The starting design is a 69-residue minibinder modelled against a MULE transposase domain-containing protein from the grasses (Poaceae), possibly a single domain of it.

Target: MEYDQKKYFIQMFVGLKPLCDGFLAGCRPYLAIDSTHLTGKYRGQLATACAIDGHNWLYPVAYGVIDAETTESWVWFMEKLCEAIGSPPGLAICLDASKGIDTAIEKVFEYAEHRECMRHLVVNFKKKFHGKVFDDHLWPAAYSWTPRAFDYHMAAIEQKRAAAITYLKKYHSRLWSRSKYSCSSKVDYVTNNLAECFNNWIHKHKGLMLFQLMDKIRRKITIKHEKRRRVARKLQG

Starting design: MKKRKQITAKITFENGKLNAKLKAESDDVTDEDIEVAKEVLKEVKKFAKFLTKLDFSDLVIYDVLIIED

The predicted pose of the binder on its target:
């Protein structure tokens, strides 16, 4: 709202203790972190941290709004997230490196395994490197189950264009290949599918005003948990 | 050096009690800016109270009022 030529913007983080405790007690130690543009009168980014529970269902852990995808705003969001959930052992975090999230995660969750979303990596890679060889080898490198298969694909890329390997090492130093992941999280996703699923789930609400948006997200989470409880009860009985 | 002029509010609901604190993050924050932050805080408190009535859950909310002249 403007007042006397000044502009004000509200950043917000919402930490609901039952969600944070449920993550620590019942989810795999894996977070998909991303943002999406808000499209209404309130402009900014909806920031989310999503996990996967023991039934492989999407589990939103925390959410908020930030002004822009800057390192300062992401450090702020990550600090509030860390305050809410701590640094659980074996945590893996998947991110889109192009959004400035990587520096924030390194600063706040330095001991977590930092993974980069392969889909976003490929989009950025293709802005600089063109050719069938990259299509034939880059995705297969990401999906490789062994270091030997990974090395084979990377060697093929390097033989065709050594600069592509230099680019990947310089700008995409996070883990993006399955062959390099630790087993501690029990999650082998190479893309940020959970964040995409969440963003699709709330896309109709991105035009709401701030407090309407925050309450709508909370309501959708609550309803989903109620349905999951009912489904689990029927399966037992 | 701070990058931006801002005021932070922390709202908590713990043990049945709602608490709120404001902190000006720089020395160039005006009294007018503080009054705007207080008005925003009123709305955040209403939202927090609404959430606690529905779920009876402990919560924390941070809001940051970013000021651009």
């Amino acid at each position: 709202m403007e007042y006397d030529q000044k502009k004000y913007f509200i950043q917000m983080f919402v930490g609901l203790k039952p969600l944070c405790d449920g993550f620590l007690a019942g989810c795999r130690p894996y977070l998909a972190i991303d943002s999406t543009h808000l499209t209404g009168k309130y402009r900014g980014q909806l920031a989310t941290a999503c996990a996967i529970d023991g039934h492989n269902w999407l589990y939103p852990v925390a959410y908020g709004v930030i002004d822009a995808e800057t390192t300062e705003s992401w450090v702020w969001f990550m600090e509030k997230l860390c305050e809410a959930i701590g640094s659980p052992p074996g945590l893996a975090i998947c991110l889109d490196a192009s959004k400035g999230i990587d520096t924030a995660i390194e600063k706040v969750f330095e001991y977590a395994e930092h993974r980069e979303c392969m889909r976003h990596l490929v989009v950025n890679f293709k802005k600089k490197f063109h050719g069938k060889v990259f299509d034939d080898h880059l995705w297969p490198a990401a999906y490789s189950w062994t270091p030997r298969a990974f090395d084979y694909h990377m060697a093929a890329i390097e033989q065709k264009r050594a600069a592509a390997i230099t680019y990947l090492k310089k700008y995409h130093s996070r883990l993006w290949s399955r062959s390099k992941y630790s087993c501690s999280s029990k999650v082998d996703y190479v893309t940020n599918n959970l964040a995409e699923c969440f963003n699709n789930w709330i896309h109709k609400h991105k035009g709401l005003m701030l407090f309407q948006l925050m309450d709508k997200i909370r309501r959708k989470i609550t309803i989903k948990h109620e349905k999951r409880r009912r489904v689990a009860r029927k399966l037992q009985g | 050096m701070k990058k931006r002029k801002q005021i932070t509010a922390k709202i908590t609901f713990e043990n049945g009690k709602l608490n709120a604190k404001l902190k000006a993050e720089s020395d160039d924050v005006t009294d007018e800016d503080i009054e705007v932050a207080k008005e925003v805080l009123k709305e955040v408190k209403k939202f927090a109270k609404f959430l606690t009535k529905l779920d009876f859950s402990d919560l924390v909310i941070y809001d940051v009022l970013i000021i651009e002249d």

The binder's third strand pairs with the target strand running from Lys7 to Leu16. Its first helix lies across the same strand and reaches the target helix bearing Phe211, Asp215 and Arg218. All structures and outcomes here come from computation, with nothing measured at the bench. Each mutant alters the parent, meaning the best binder so far.

## Mutant 1: D33P

Binder Asp33, in the first helix, forms a salt bridge with target Lys6 and a hydrogen bond to target Tyr8. What does D33P do?

Prediction: The mutant ranks far lower. Proline rests against Tyr8, but both polar links vanish and the binder shifts. Lost charge and a disturbed helix may both contribute.

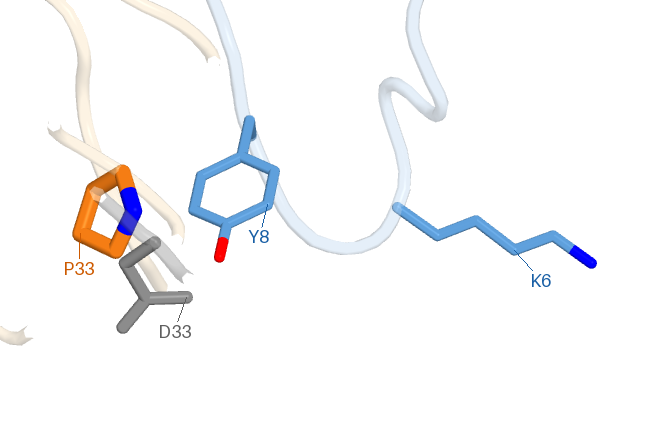
D33P near target Lys6 and Tyr8, with the old side chain gray, the new one orange and target residues blue. Here and below, any dashes link polar atoms that lie close in one sampled model; the description keeps to bonds found in a majority of the models.

## Mutant 2: D63K

Binder Asp63, on the pairing strand, only grazes target Ile10, Gln11 and Met12. How does D63K fare?

Prediction: It underperforms badly in silico. No reliable binding position emerges, so contacts cannot explain why. A long, positive side chain may suit this largely nonpolar patch poorly.

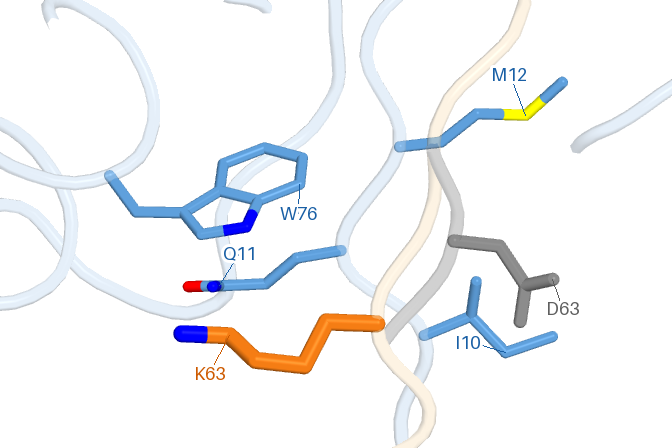
D63K with target Ile10, Gln11, Met12 and Trp76.

## Mutant 3: V64K

Next along, binder Val64 pairs its backbone with target Gln11 and leans on target Trp76. What follows from V64K?

Prediction: This mutant ranks higher and becomes the parent. Lysine keeps the same contacts, leaving the gain unexplained, though its flexible chain and positive tip plausibly suit an aromatic ring with acidic target Glu72 nearby.

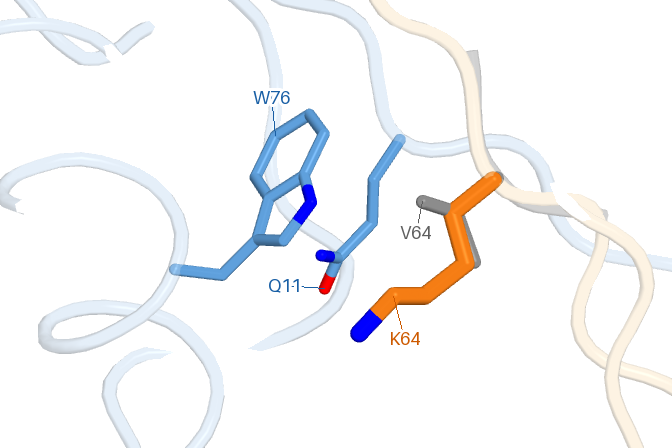
V64K with target Gln11 and Trp76.

## Mutant 4: F47Y+Y62S+D63N

Binder Phe47, in the helix, contacts target Phe211, Met214 and Asp215. Binder Tyr62 pairs with target Phe13, covers Phe13, Trp76 and Lys80, and hydrogen-bonds to Glu83, while binder Asp63 makes only glancing contact. What if all three change?

Prediction: The combination outperforms the parent in silico and is carried forward. Tyr47 hydrogen-bonds to target Asp215, and Asn63 to the backbone of target Gln11; both touch target Met12. Ser62 retains the pairing and the Lys80 contact. The new hydrogen bonds may help, but this mutant cannot apportion credit.

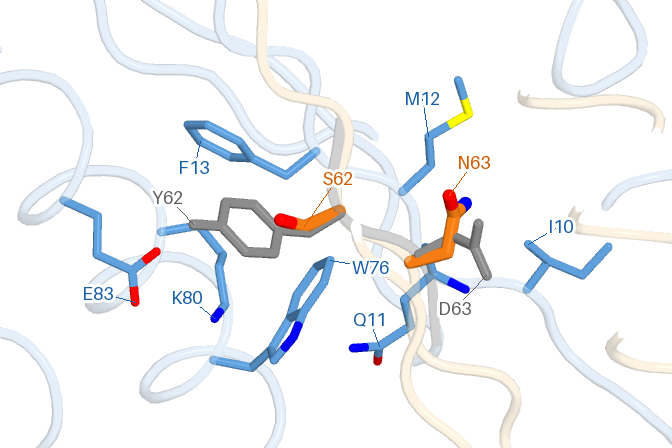
Y62S and D63N with target Gln11, Met12, Phe13, Trp76, Lys80 and Glu83.

## Mutant 5: S62Y

Binder Ser62 now meets only target Phe13 and Lys80. What happens when S62Y restores the ring?

Prediction: The reversion ranks lower, so serine stays. Tyrosine regains its contacts with target Trp76 and Glu83, but binder Lys10 loses its salt bridge to Glu83, and binder Tyr47 its hydrogen bond to target Asp215. The ring seems to cost more elsewhere than it earns locally.

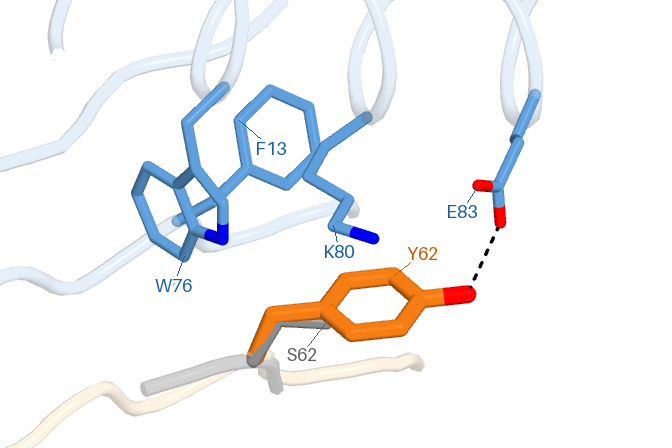
S62Y with target Phe13, Trp76, Lys80 and Glu83.

## Mutant 6: L59F

Binder Leu59, early in the pairing strand, just brushes target Gly15 and Leu16. How does L59F compare?

Prediction: It outperforms the parent in silico and replaces it. Phenylalanine settles against Leu16, probably filling hydrophobic space that leucine left open.

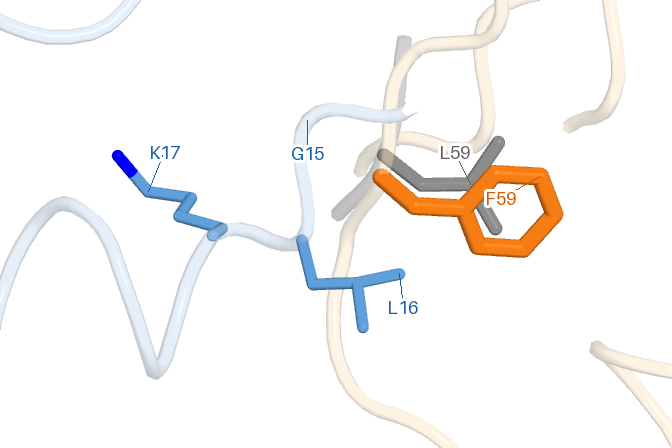
L59F with target Gly15, Leu16 and Lys17.

## Mutant 7: L51Y+L54I+F56V

In the binder's helix, Leu51 skims target Asp215 and Arg218, and Leu54 skims Arg218. Binder Phe56, in the following loop, lies against target Leu16. What does changing all three do?

Prediction: The mutant ranks lower. Tyr51 reaches Leu16 and Arg218, but Ile54 and Val56 hardly engage the target, and binder Tyr47 loses its bond to Asp215. Shrinking residue 56 may matter, though no mutation is isolated.

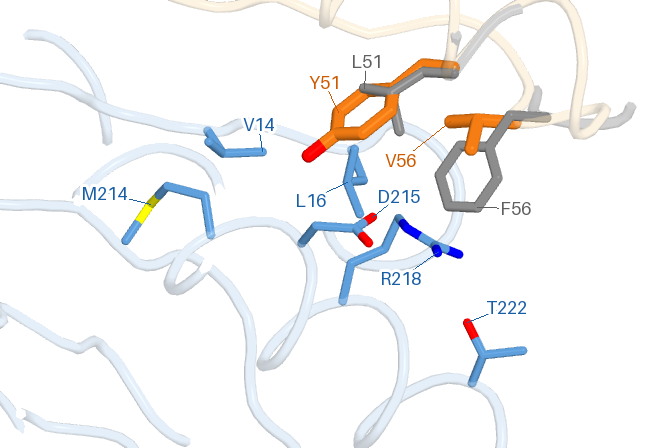
L51Y and F56V with target Leu16, Asp215, Arg218 and neighbouring residues.

## Mutant 8: F56Y+I66W+I67Q

Binder Phe56 contacts target Leu16. Farther along, binder Ile66 pairs with target Phe9 and touches Gln11 and Asp67, while binder Ile67 rests on target Tyr8. How does this trio of mutations fare?

Prediction: Together they underperform in silico. Tyr56 adds a hydrogen bond to target Thr222, Trp66 covers Phe9, and Gln67 stays on Tyr8. However, binder Asp33 loses its salt bridge to target Lys6, and binder Val40 leaves target Ile10, suggesting a less well seated helix.

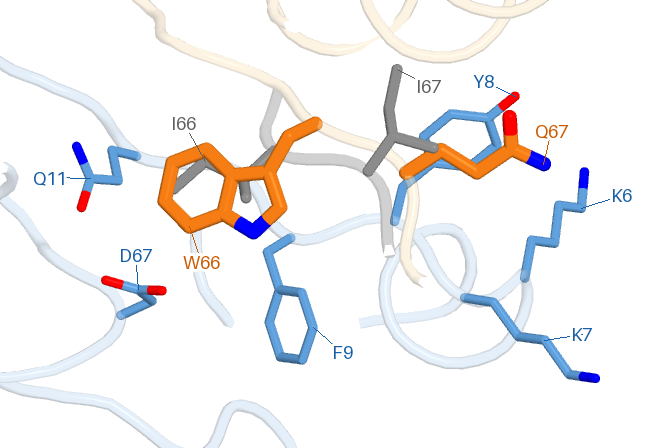
I66W and I67Q with target Tyr8, Phe9, Gln11, Asp67 and neighbouring residues.

## Mutant 9: K64Y

Binder Lys64 lies along target Gln11 and Trp76. What is the effect of K64Y?

Prediction: The ranking falls sharply. Tyrosine keeps those contacts and hydrogen-bonds to target Glu72, but binder Arg4 loses its salt bridge to that glutamate. Since valine is also uncharged and ranked below lysine, charge may matter, with the rigid ring a possible further penalty.

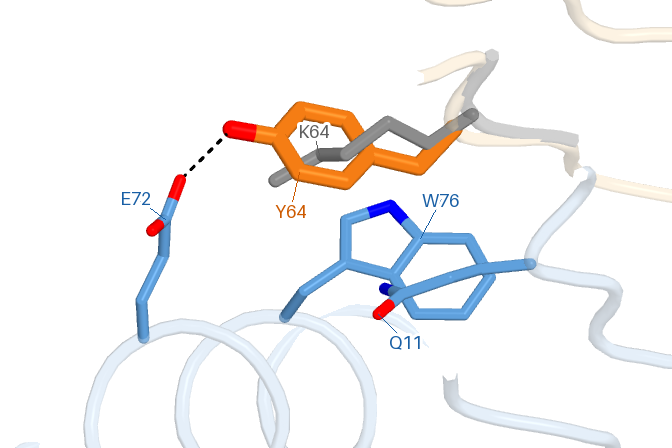
K64Y with target Gln11, Glu72 and Trp76.

## Mutant 10: V60A

Binder Val60 makes a backbone hydrogen bond with target Gly15. Does V60A matter?

Prediction: The mutant ranks about level with the parent, which stays. Alanine makes the same bond, so valine's branches appear dispensable.

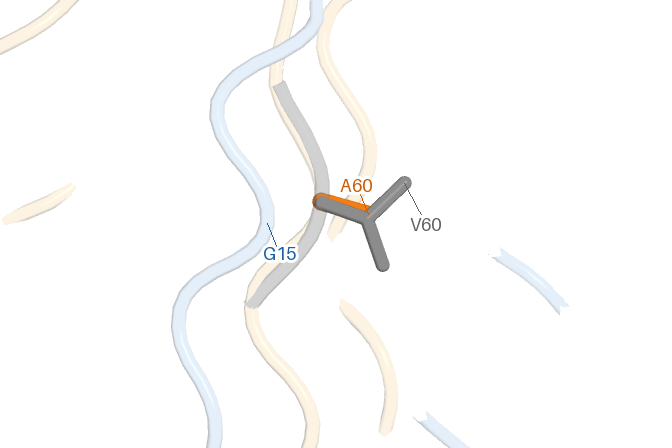
V60A with target Gly15.

## Mutant 11: K23E+S57D+D69E

Binder Lys23, on the second strand, has no lasting target contact. In the binder's loops, Ser57 touches target Pro18 and Asp69 grazes target Lys6. What comes of making all three acidic?

Prediction: Performance in silico is essentially unchanged, and the parent stays. Glu23 and Asp57 only brush target Lys80 and Pro18, respectively, and Glu69 finds no steady partner. These positions probably lie too far out to matter much.

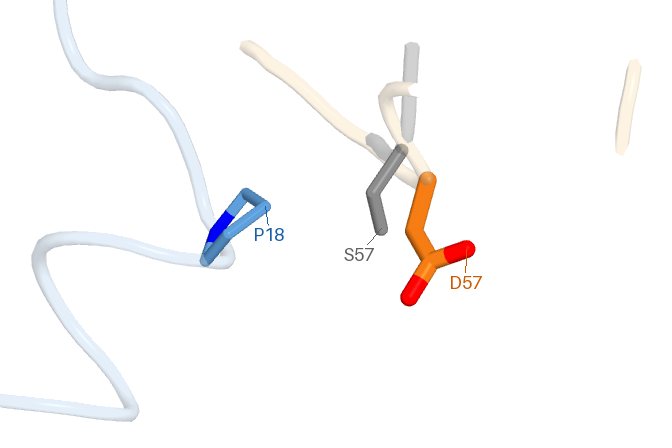
S57D with target Pro18.

## Mutant 12: V60S

Binder Val60 meets target Gly15 through its backbone. What about a polar replacement, V60S?

Prediction: It ranks much like the parent, which is retained. The bond persists with valine, alanine or serine, suggesting that the backbone does the work.

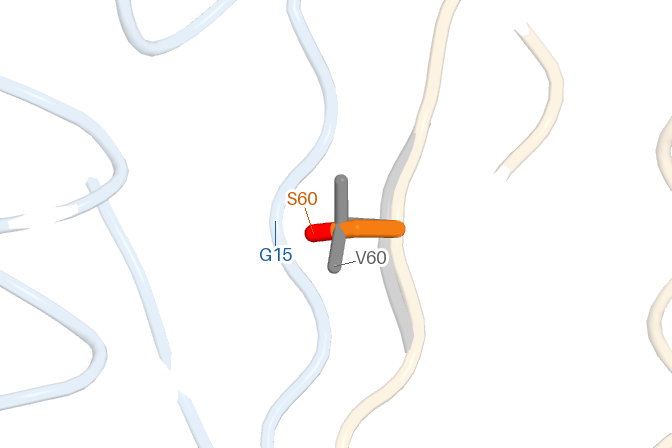
V60S with target Gly15.

## Mutant 13: F56Y

Binder Phe56 sits against target Leu16. What does F56Y do alone?

Prediction: The ranking holds roughly steady, and phenylalanine stays. Tyrosine adds contact with target Pro18 and hydrogen bonds to target Arg218 and Thr222, which may merely replace bonds to water. Mutant 8's decline therefore more likely involves I66W, I67Q or the combination.

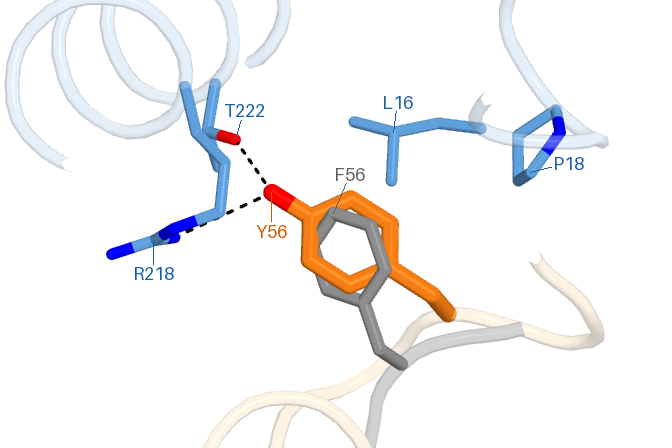
F56Y with target Leu16, Pro18, Arg218 and Thr222.

## Mutant 14: D58Q

Binder Asp58, in the loop before the pairing strand, touches target Lys17 and bonds to its backbone. How does D58Q compare?

Prediction: The two rank about equally, so the parent stands. Glutamine preserves both interactions, implying that the negative charge contributes little.

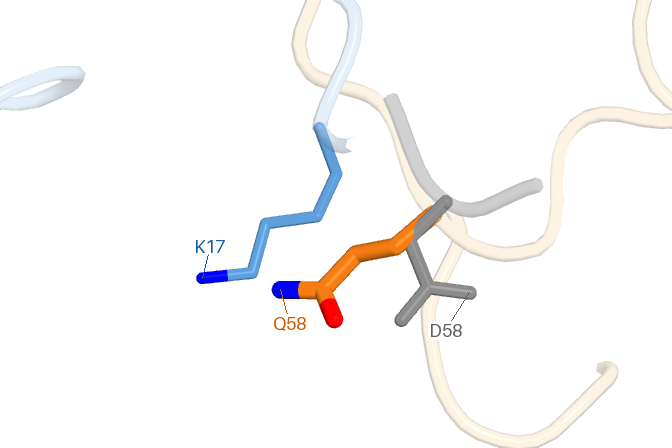
D58Q with target Lys17.

## Mutant 15: F50H

Binder Phe50, in the helix, lightly touches target Asp215 and Arg218. What does F50H change?

Prediction: Very little in silico, and it is not adopted. Histidine only grazes Asp215, consistent with a position at the interface's rim.

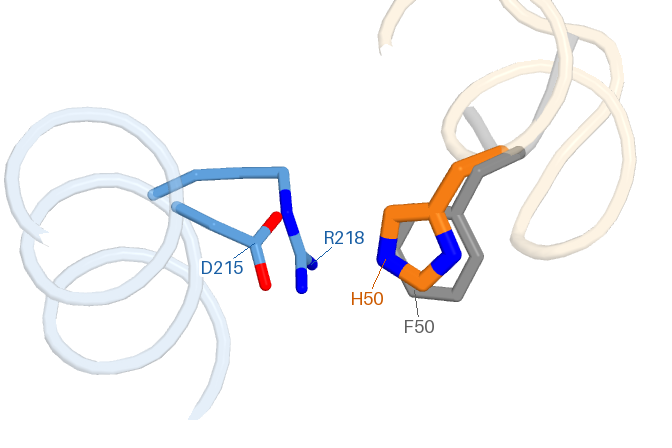
F50H with target Asp215 and Arg218.

## Mutant 16: F59Y

Binder Phe59 nestles against target Leu16. What follows when F59Y adds a hydroxyl?

Prediction: The mutant underperforms in silico. The ring still meets Leu16, but binder Tyr47 loses its hydrogen bond to target Asp215. A polar tip may fit this hydrophobic spot poorly and unsettle the helix.

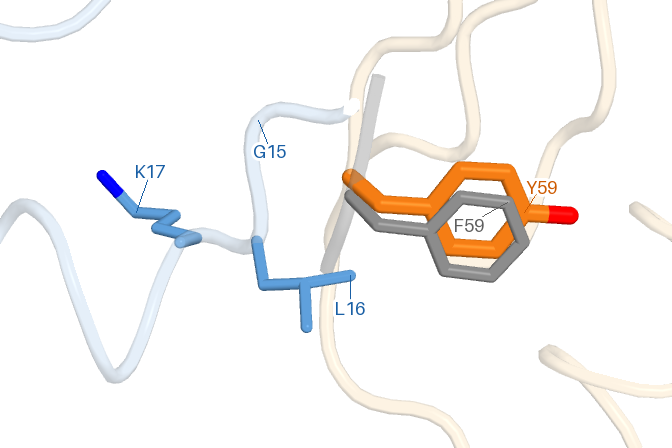
F59Y with target Gly15, Leu16 and Lys17.

## Mutant 17: I67F

Binder Ile67, late in the pairing strand, contacts target Tyr8. How does I67F fare?

Prediction: It ranks alongside the parent and is not kept. Phenylalanine also meets Tyr8, which gains contact with binder Val40 but loses binder Leu65, an apparently even trade.

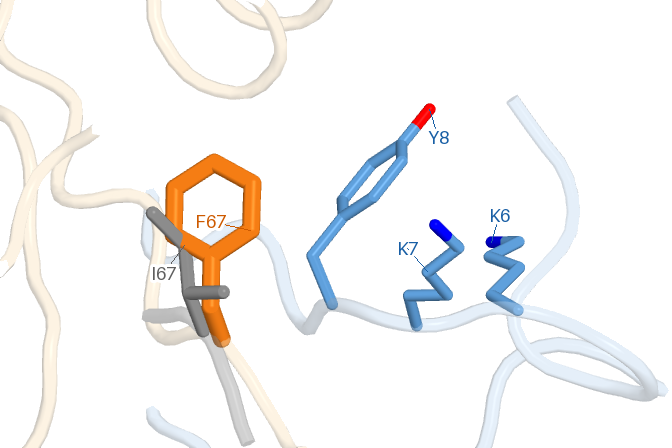
I67F with target Lys6, Lys7 and Tyr8.

## Mutant 18: I61Y

Binder Ile61, midway along the pairing strand, presses against target Met12. What does I61Y do?

Prediction: It ranks far below the parent. Tyrosine reaches target Val14 as well, but binder Tyr47 leaves Met12, binder Glu43 leaves target Phe211, and binder Asn63 loses its bond to target Gln11. The ring probably overfills the space between strand and helix.

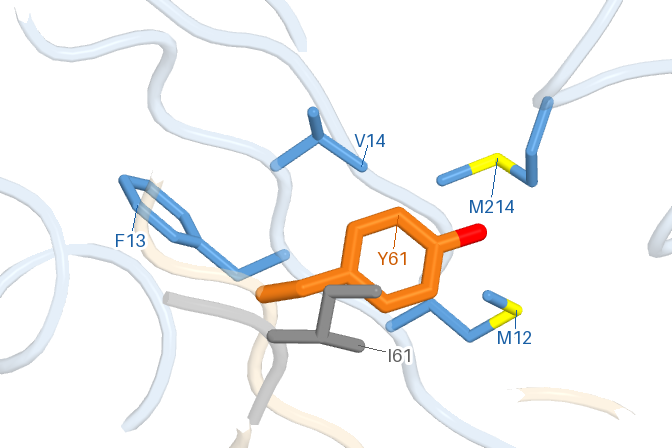
I61Y with target Met12, Phe13, Val14 and Met214.

## The resulting design

The best design is mutant 6, carrying F47Y+L59F+Y62S+D63N+V64K. It far outperforms the starting design in silico, and its interface is predicted with confidence.

Final design: MKKRKQITAKITFENGKLNAKLKAESDDVTDEDIEVAKEVLKEVKKYAKFLTKLDFSDFVISNKLIIED

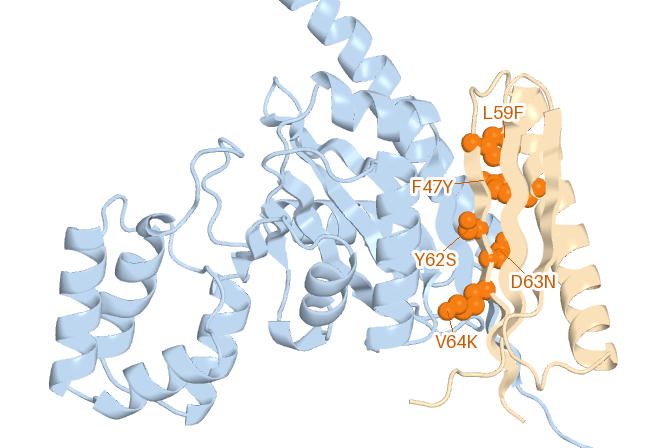
The whole final complex, with the target pale blue, the binder pale orange and side chains that differ from the start as orange spheres.

## What this target wants

The predictions favor a binder strand paired with the target from Lys7 to Lys17. Along it, they prefer nonpolar Phe59 against target Leu16, compact Ile61 against target Met12, small Ser62 by target Lys80, and flexible, positive Lys64 over target Trp76.

In the binder's helix, they favor keeping Asp33 beside target Lys6 and Tyr8. Binder Tyr47 and Asn63 supply hydrogen bonds to target Asp215 and Gln11, though neither was tested alone; several lower-ranking mutants lose the Tyr47 bond. Binder positions 50, 58 and 60 tolerate the changes tried, as do tyrosine at 56 and phenylalanine at 67.

The predictions disfavor proline at binder position 33, lysine at 63, and tyrosine at 59, 61, 62 or 64. Extra local contacts offer no predicted benefit when they come at the cost of those holding the rest of the interface together.